A minibinder for a Deinococcus phosphoglycerate mutase family protein

The starting design is a 68-residue minibinder that sits against the strands of a phosphoglycerate mutase family protein from Deinococcus. All structures and binding outcomes here come from computation, and none is measured.

Target sequence: MNIILVRHAQSANNLLYDETGSSEGRHADPPLTELGHTQAAALADFARTDATWQGVTHLYCSLTRRAVQTAAPLAAALGLGVQGLALAYEAGGLFQRDAEGVPQPVPGLTHAELLAESPALRWPPELPPAALGGRL

Starting binder sequence: MKIELKKPPKQVYKIRDGKPVFPVYKFTDEEVIKEIIKFLFKGKLPYNKDKYIVVILPDSIIKELIKQ

Here is the predicted structure of the unmutated complex.
């Protein structure tokens, strides 16, 4: 058995931190940046001809927007579905800080919203169609 | 939940044209893979020699898994 772990491509929060040195204004569930989409497409292009990536049998991703967006081009390139993982959101779940700086849990995208990001996404059977990010 | 990996993960590629791409980490050791399965799949994915699995994750989850 082989497992490859892939960090998601550049997100809006990664760019925010790189540009400002601060997480102030971070999104709880950030999208990919333009560079992030370029990175995801480059991985998919590499996978089309690479012997190692052509041997991939199963794709999984977290139900974060950035992970689903990263997976979408790769799934298309390999002709595979992507199985969503119920409990692999953010470490400690999706959150946004309130005015006092206290982290507050927030919902993730719904099944329908994530399918718009990747039509190859398969929803985890243990979650309802309108699952909240990190809440079980 | 903490995972102590017995071997450091390997980065397996950079994407062409000199532009950096995000790293990927390949694991082939059975004991390490079983610990990853416990963490990511709650042990619900049986070990299978013929499976070749890619998992796309948040940065914070990756950092937790590969912390050494």
């Amino acid at each position: 058995m082989n497992i490859i772990l892939v960090r998601h491509a550049q997100s809006a929060n990664n760019l925010l931190y790189d540009e400002t040195g601060s997480s102030e204004g971070r999104h709880a569930d950030p999208p990919l940046t333009e560079l992030g989409h370029t990175q995801a497409a480059a991985l998919a292009d590499f996978a089309r001809t690479d012997a190692t990536w052509q041997g991939v049998t199963h794709l999984y991703c977290s139900l974060t927007r950035r992970a689903v967006q990263t997976a979408a081009p790769l799934a298309a390139a390999l002709g595979l579905g992507v199985q969503g993982l119920a409990l692999a959101y953010e470490a400690g779940g999706l959150f946004q800080r309130d005015a006092e700086g206290v982290p507050q849990p927030v919902p993730g995208l719904t099944h329908a919203e994530l399918l718009a990001e990747s039509p190859a996404l398969r929803w985890p059977p243990e979650l309802p169609p309108a699952a909240l990010g990190g809440r079980l | 939940m903490k995972i102590e990996l017995k071997k450091p993960p390997k980065q397996v590629y950079k994407i062409r044209d000199g532009k950096p791409v995000f790293p990927v980490y390949k694991f082939t050791d059975e004991e390490v893979i079983k610990e990853i399965i416990k963490f990511l799949f709650k042990g619900k994915l049986p070990y299978n020699k013929d499976k070749y699995i890619v998992v796309i994750l948040p940065d914070s989850i990756i950092k937790e898994l590969i912390k050494q």

The binder's second strand, K51 to L57, forms backbone hydrogen bonds with target N2 to H8 on one side and T57 to S62 on the other. Its first strand pairs with target I3 and L5, and the preceding loop lies over target Q39, L43, F46 and W53. The binder's first helix covers target M1 and I3, while its second meets target R7 and A91.

Each trial alters the reference, the best design so far, which is initially the starting design. Mutations come in groups, so explanations are inferences.

Would adding I15L, K26R, T28I and F41M improve predicted binding? No, it is a large setback. Binder M41 keeps the contacts with target Y60 and L85, but L15 loses target F46 and R26 slips off target I4. The first helix also loses contacts with target M1 and I3, so thinner hydrophobic packing may be responsible.

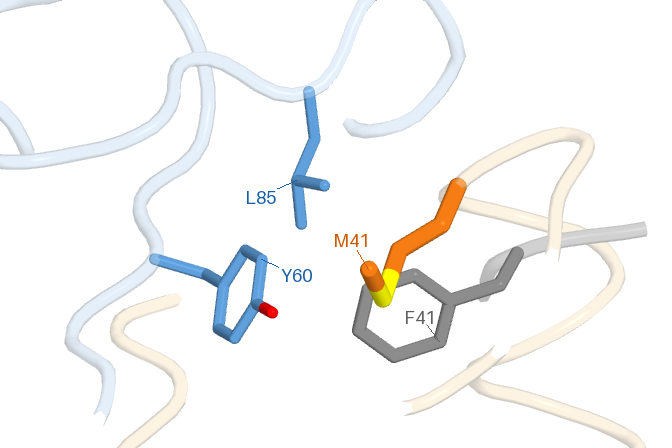
F41M beside target Y60 and L85, with the old side chain gray, the new one orange and target residues blue. These views use one predicted model apiece and draw its polar contacts as dashes; the text follows the consensus of the predictions, so the two can differ.

What is the net effect of Y47W, I53S, L57H and S60L? A large predicted loss, with no reliable placement of the binder. Serine removes the bulk that binder I53 laid against target M1 and Y60, and leucine cannot make S60's side-chain hydrogen bonds to target E90 and A91. Either could contribute.

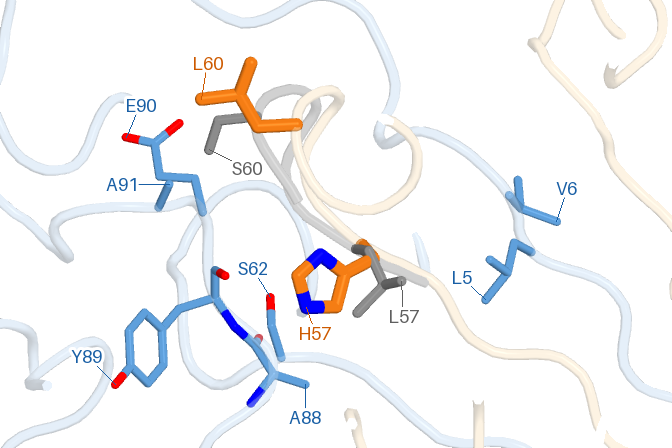
L57H and S60L near target L5, V6, S62 and A88 to A91.

Is it fair to claim that F41M, V54F and I56M make a better binder? No, it is predicted to bind far worse, and its position is uncertain. In the reference, binder V54 fits among target I4, W53, V56 and L59, and I56 among target V6, C61, A67, T70 and A71. These hollows may suit compact, branched side chains better than a ring or a longer chain.

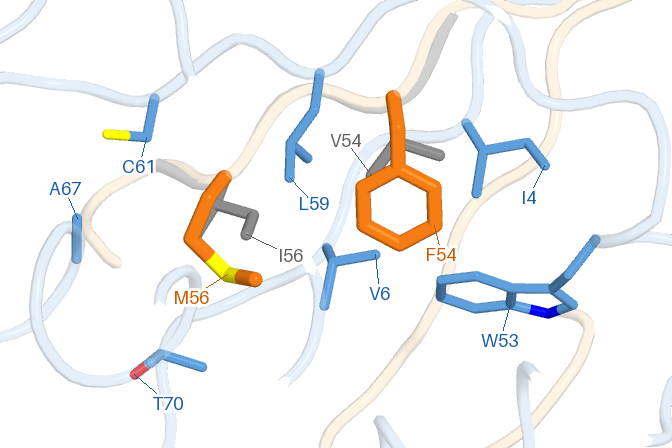
I56M and V54F among target I4, V6, W53, L59, C61, A67 and T70.

With K26R, F27R and L57A, is the binder stronger or weaker? Much weaker, by prediction. Binder R27 and A57 keep their backbone hydrogen bonds, but R26 only grazes target I4. Arginine at 27 brings a charge against hydrophobic target L5, and alanine removes bulk nearby, so backbone pairing alone seems insufficient.

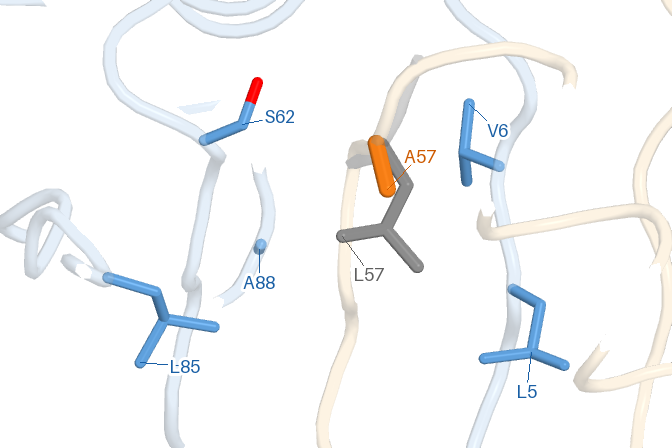
L57A near target L5, V6, S62, L85 and A88.

Would a variant with V24I, F41Y and I56L be preferred? No, the reference is predicted to bind better. Binder I24 and Y41 keep their predecessors' partners, while L56 loses target A67 and I36 loses target I3. Leucine branches farther from the backbone than isoleucine and may fit less well, though these small differences settle little.

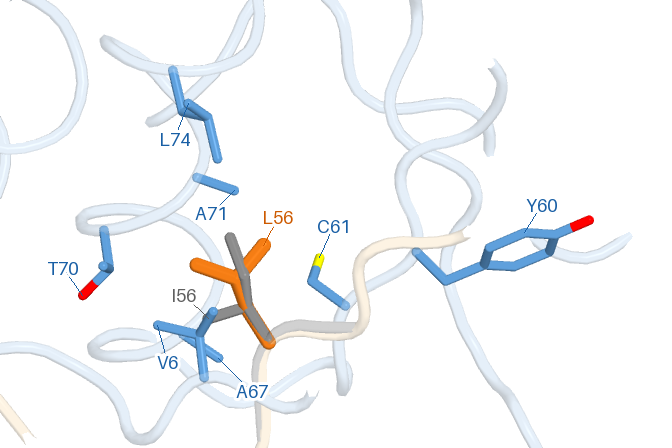
I56L among target V6, Y60, C61, A67, T70, A71 and L74.

Is predicted binding diminished by I37K, F41Y, L57M and P58L? Yes, greatly, and no dependable complex emerges. Lysine puts a charge where binder I37 touched target M1. Replacing binder P58, which rested on target S62 and Y89, may also loosen the turn after the second strand.

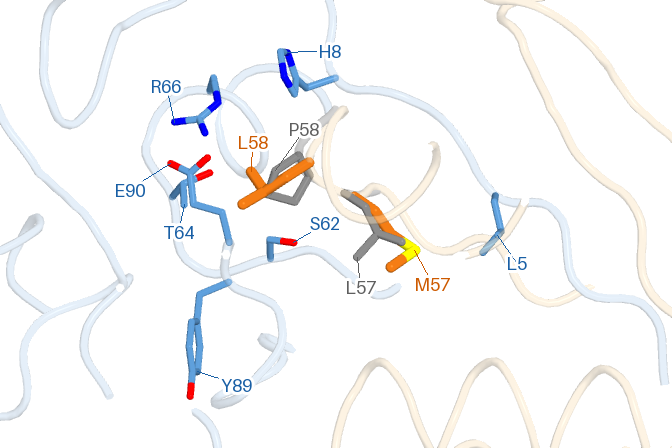
P58L and L57M near target L5, H8, S62, T64, R66, Y89 and E90.

Would F22Y, V54T, P58F and S60G improve on the reference? No, they are a predicted setback. Binder Y22 trades target Q39 for R7, and F58 reaches target T64, R66 and A88. However, G60 gives up serine's hydrogen bonds, and T54 loses target V56 while bringing a hydroxyl into hydrophobic surroundings, a plausible cost.

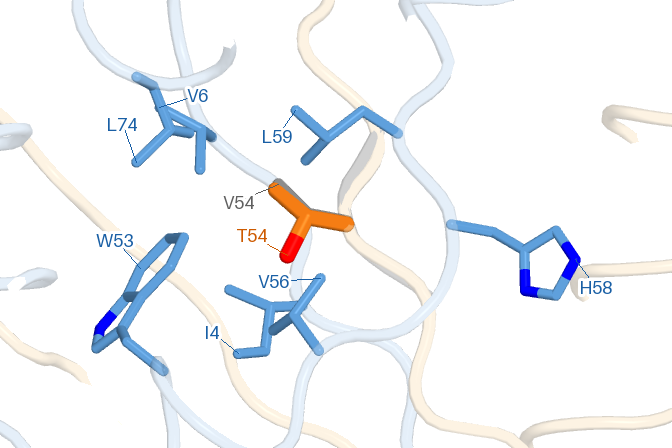
V54T among target I4, V6, W53, V56, H58, L59 and L74.

What is the net effect of V24Y, I37V, K51L and I61L? Predicted binding is about the same, and the reference stays. Binder Y24 adds packing against target I4 and a hydrogen bond to target W53. Meanwhile V37 retreats from target M1, L51 loses target H58 and L61 leaves target A91. Gains and losses may cancel.

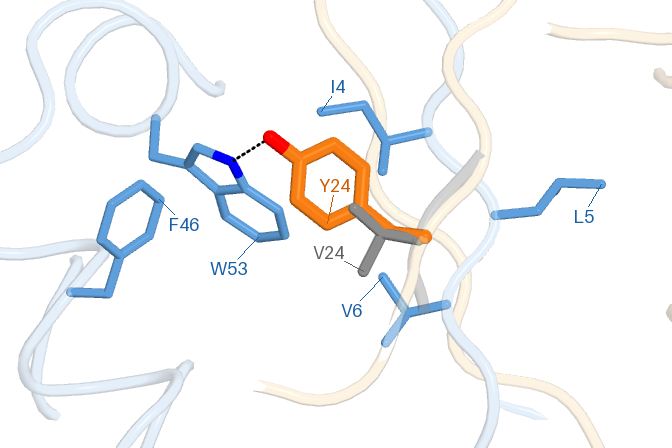
V24Y beside target I4, L5, V6, F46 and W53.

Can we claim that F22P, T28K, Y52K and I53V make a better binder? Yes, it is predicted to bind better and becomes the reference, carrying all four mutations forward. Binder K52 gives up tyrosine's packing on target I4 but hydrogen bonds to the backbone of target T52 and Q54, whose carbonyls suit a lysine amine. Binder P22 retains target A9, Q39 and L43 and may stiffen its loop. Binder V53 keeps target Y60 but loses M1, and K28 remains peripheral.

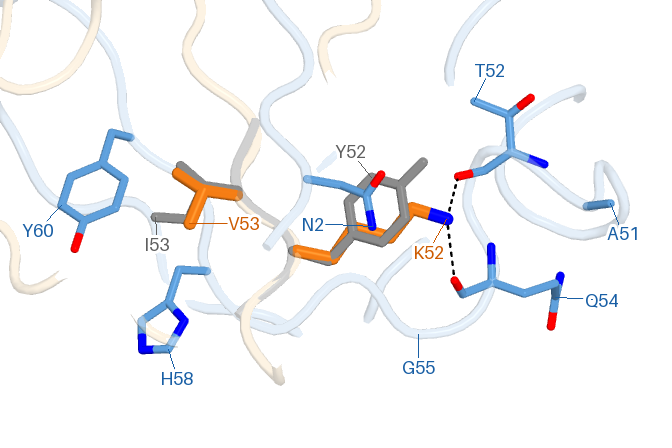
Y52K and I53V near target N2, A51, T52, Q54, G55, H58 and Y60.

Do V21T, V53F and V54M give a stronger or weaker binder? A weaker one, by prediction. Binder T21 exchanges target A42 for L43, F53 adds target M1 and H58, and M54 reaches target V6 and L74 but loses I4. Other binder residues lose target M1 and N2, suggesting that added bulk on this strand disturbs its neighbors.

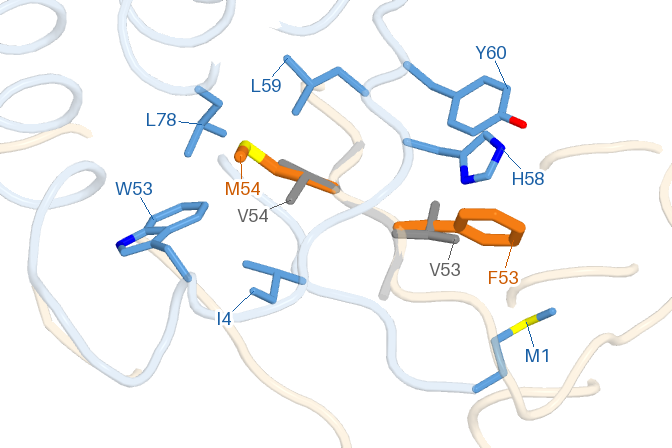
V54M and V53F among target M1, I4, W53, H58, L59, Y60 and L78.

Would a variant with K19M, F27H and L57A be preferred? No, the reference is expected to bind better. Binder M19 leaves target A42, and V55 loses target Y60. Backbone bonds at 27 and 57 survive, but polar histidine and small alanine probably offer less hydrophobic cover around target L5.

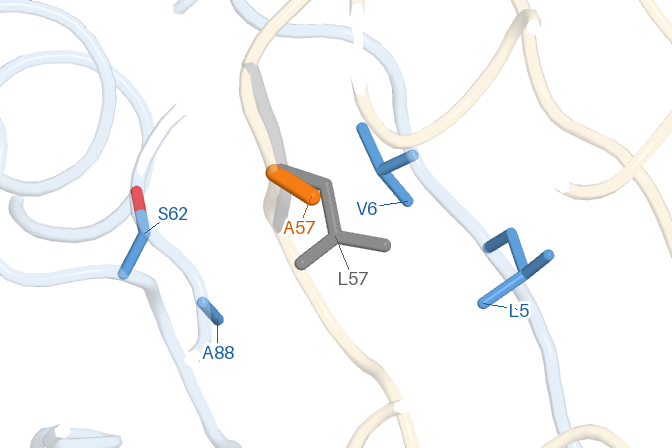
L57A near target L5, V6, S62 and A88.

Is predicted binding diminished by I15R, F27E, Y47M and S60D? Yes, greatly. Binder D60 forms a salt bridge with target R66, and M47 adds target I3. But E27 loses the backbone bond to target I3 and hardly meets L5, and the preceding loop shifts. A carboxylate seems poorly suited to this hydrophobic strand.

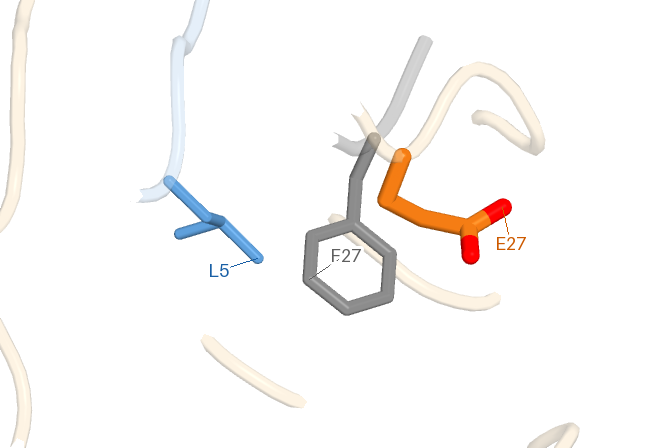
F27E beside target L5, with the old binder laid onto the new pose.

Would V24N, D50N and I56K improve predicted binding? No, they are a large setback, leaving no trustworthy pose. Binder D50 only brushed target T57, so the others are likelier causes. Asparagine makes the contact with target W53 polar, and lysine would bury a charge among target V6, C61 and A71.

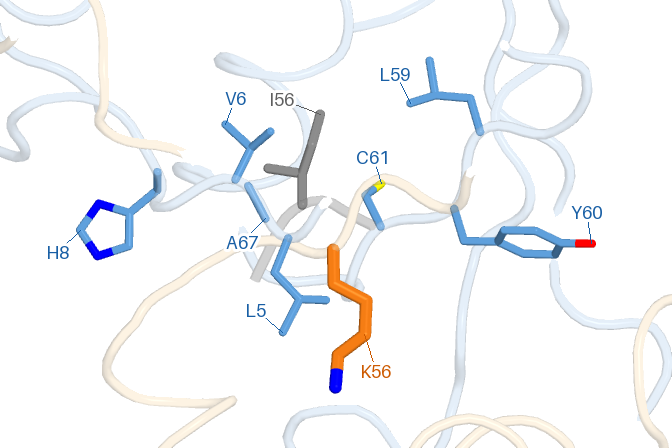
I56K among target L5, V6, H8, L59, Y60, C61 and A67.

What is the net effect of K19R, P22G, Y47R and K51R? A large predicted loss. Binder R19 moves from target A42 to F46, R47 keeps target M1, and R51 adds a hydrogen bond to target H58. Flexible G22, however, loses proline's contacts, and binder P23 loses its backbone bond to target R7, suggesting a loosened loop.

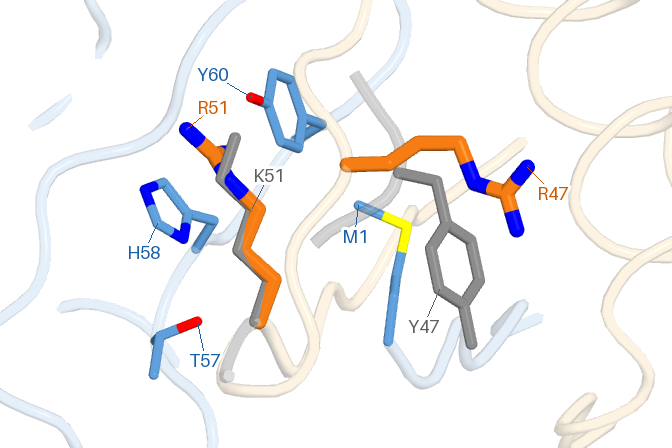
K51R and Y47R near target M1, T57, H58 and Y60.

Is it fair to claim that P22Q, F27M and L65Y make a better binder? No, it is predicted to bind far worse. Binder Q22 gains target V6 but loses A9 and Q39. Although M27 still touches target L5, both Y65 and I62 in the second helix leave it, which may open that hydrophobic cluster.

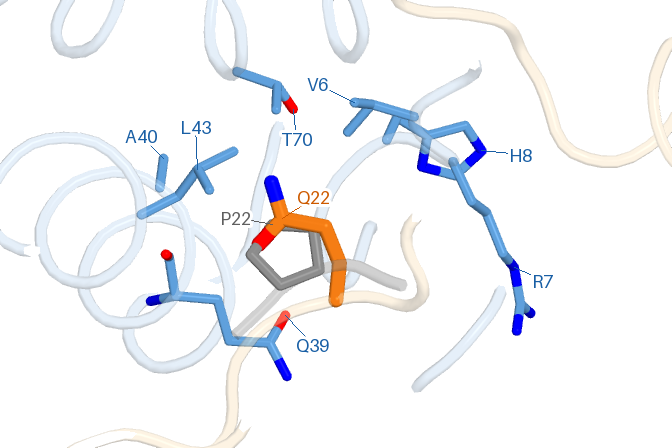
P22Q near target V6, R7, H8, Q39, A40, L43 and T70.

With P20K, K26L and I37L, is the binder stronger or weaker? Stronger, by prediction, and all three carry into the new reference. Binder L26 rests against target I4, which lysine only grazed, and L37 covers target I3 as well as M1. Both suit these hydrophobic partners. Binder K20 hydrogen bonds to target Q39 through its backbone, so its charge may be incidental.

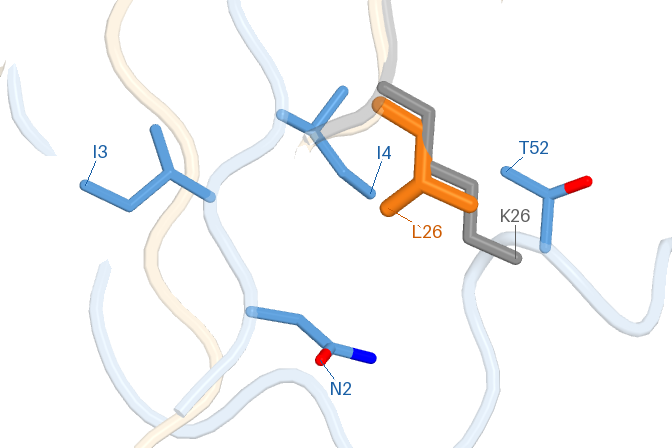
K26L beside target N2, I3, I4 and T52.

Would a variant with Y25M, L26M, L45I and I61Y be preferred? No, the reference is predicted to bind better. Binder M25, M26 and I45 keep the existing contacts, while Y61 leaves target Y89, E90 and A91. That may matter, although position 61 also lost contact earlier in a variant that held level.

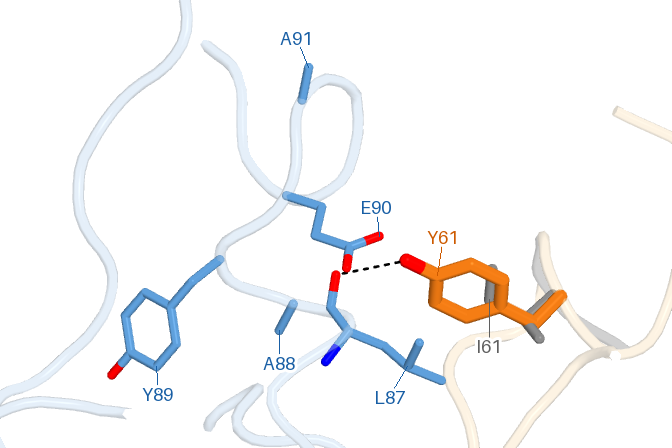
I61Y near target L87, A88, Y89, E90 and A91.

Is predicted binding diminished by K7N, V24A and I66V? Yes. Binder positions 7 and 66 make no lasting target contact before or after. Binder A24 keeps target W53 but loses I4 and V6, suggesting that alanine is too small for this patch.

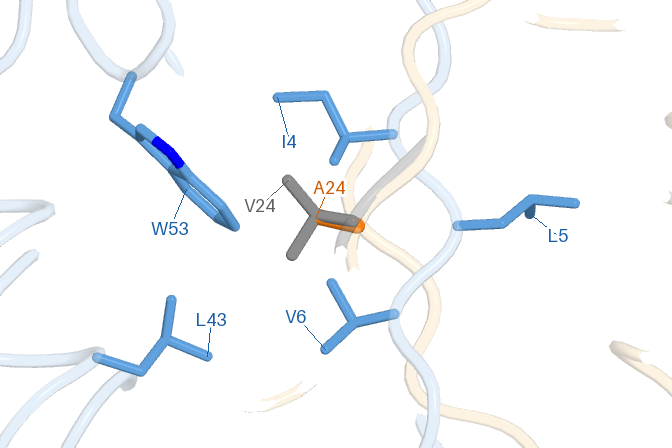
V24A beside target I4, L5, V6, L43 and W53.

The best design combines P20K, F22P, K26L, T28K, I37L, Y52K and I53V. It is predicted to bind far better than the start, with a confidently modelled interface.

Final binder sequence: MKIELKKPPKQVYKIRDGKKVPPVYLFKDEEVIKEILKFLFKGKLPYNKDKKVVVILPDSIIKELIKQ

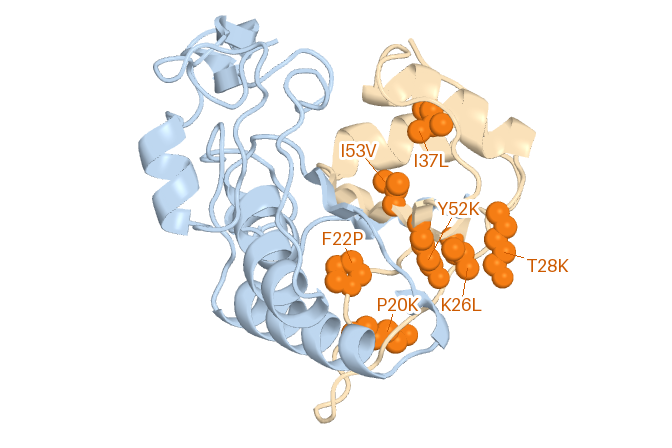
The whole final complex, with the target pale blue, the binder pale orange and side chains that differ from the start as orange spheres.

For this target, the predictions favor a binder strand paired on both sides, with compact, branched hydrophobic residues at 53, 54 and 56 and leucine at 57. They favor hydrophobic cover for target M1 and I3 to V6, supplied by binder V24, L26, F27, L37, I62 and L65. Around that core, the preferred design has proline at 22 near target A9 and Q39, phenylalanine at 41 against target Y60 and L85, lysine at 52 reaching the target backbone, and aspartate at 59 paired with target R7.

The predictions disfavor variants with charge at binder 27, 37 or 56, extra bulk at 53 or 54, or small side chains at 24 or 57. Since no mutation is tested alone, these preferences remain tentative.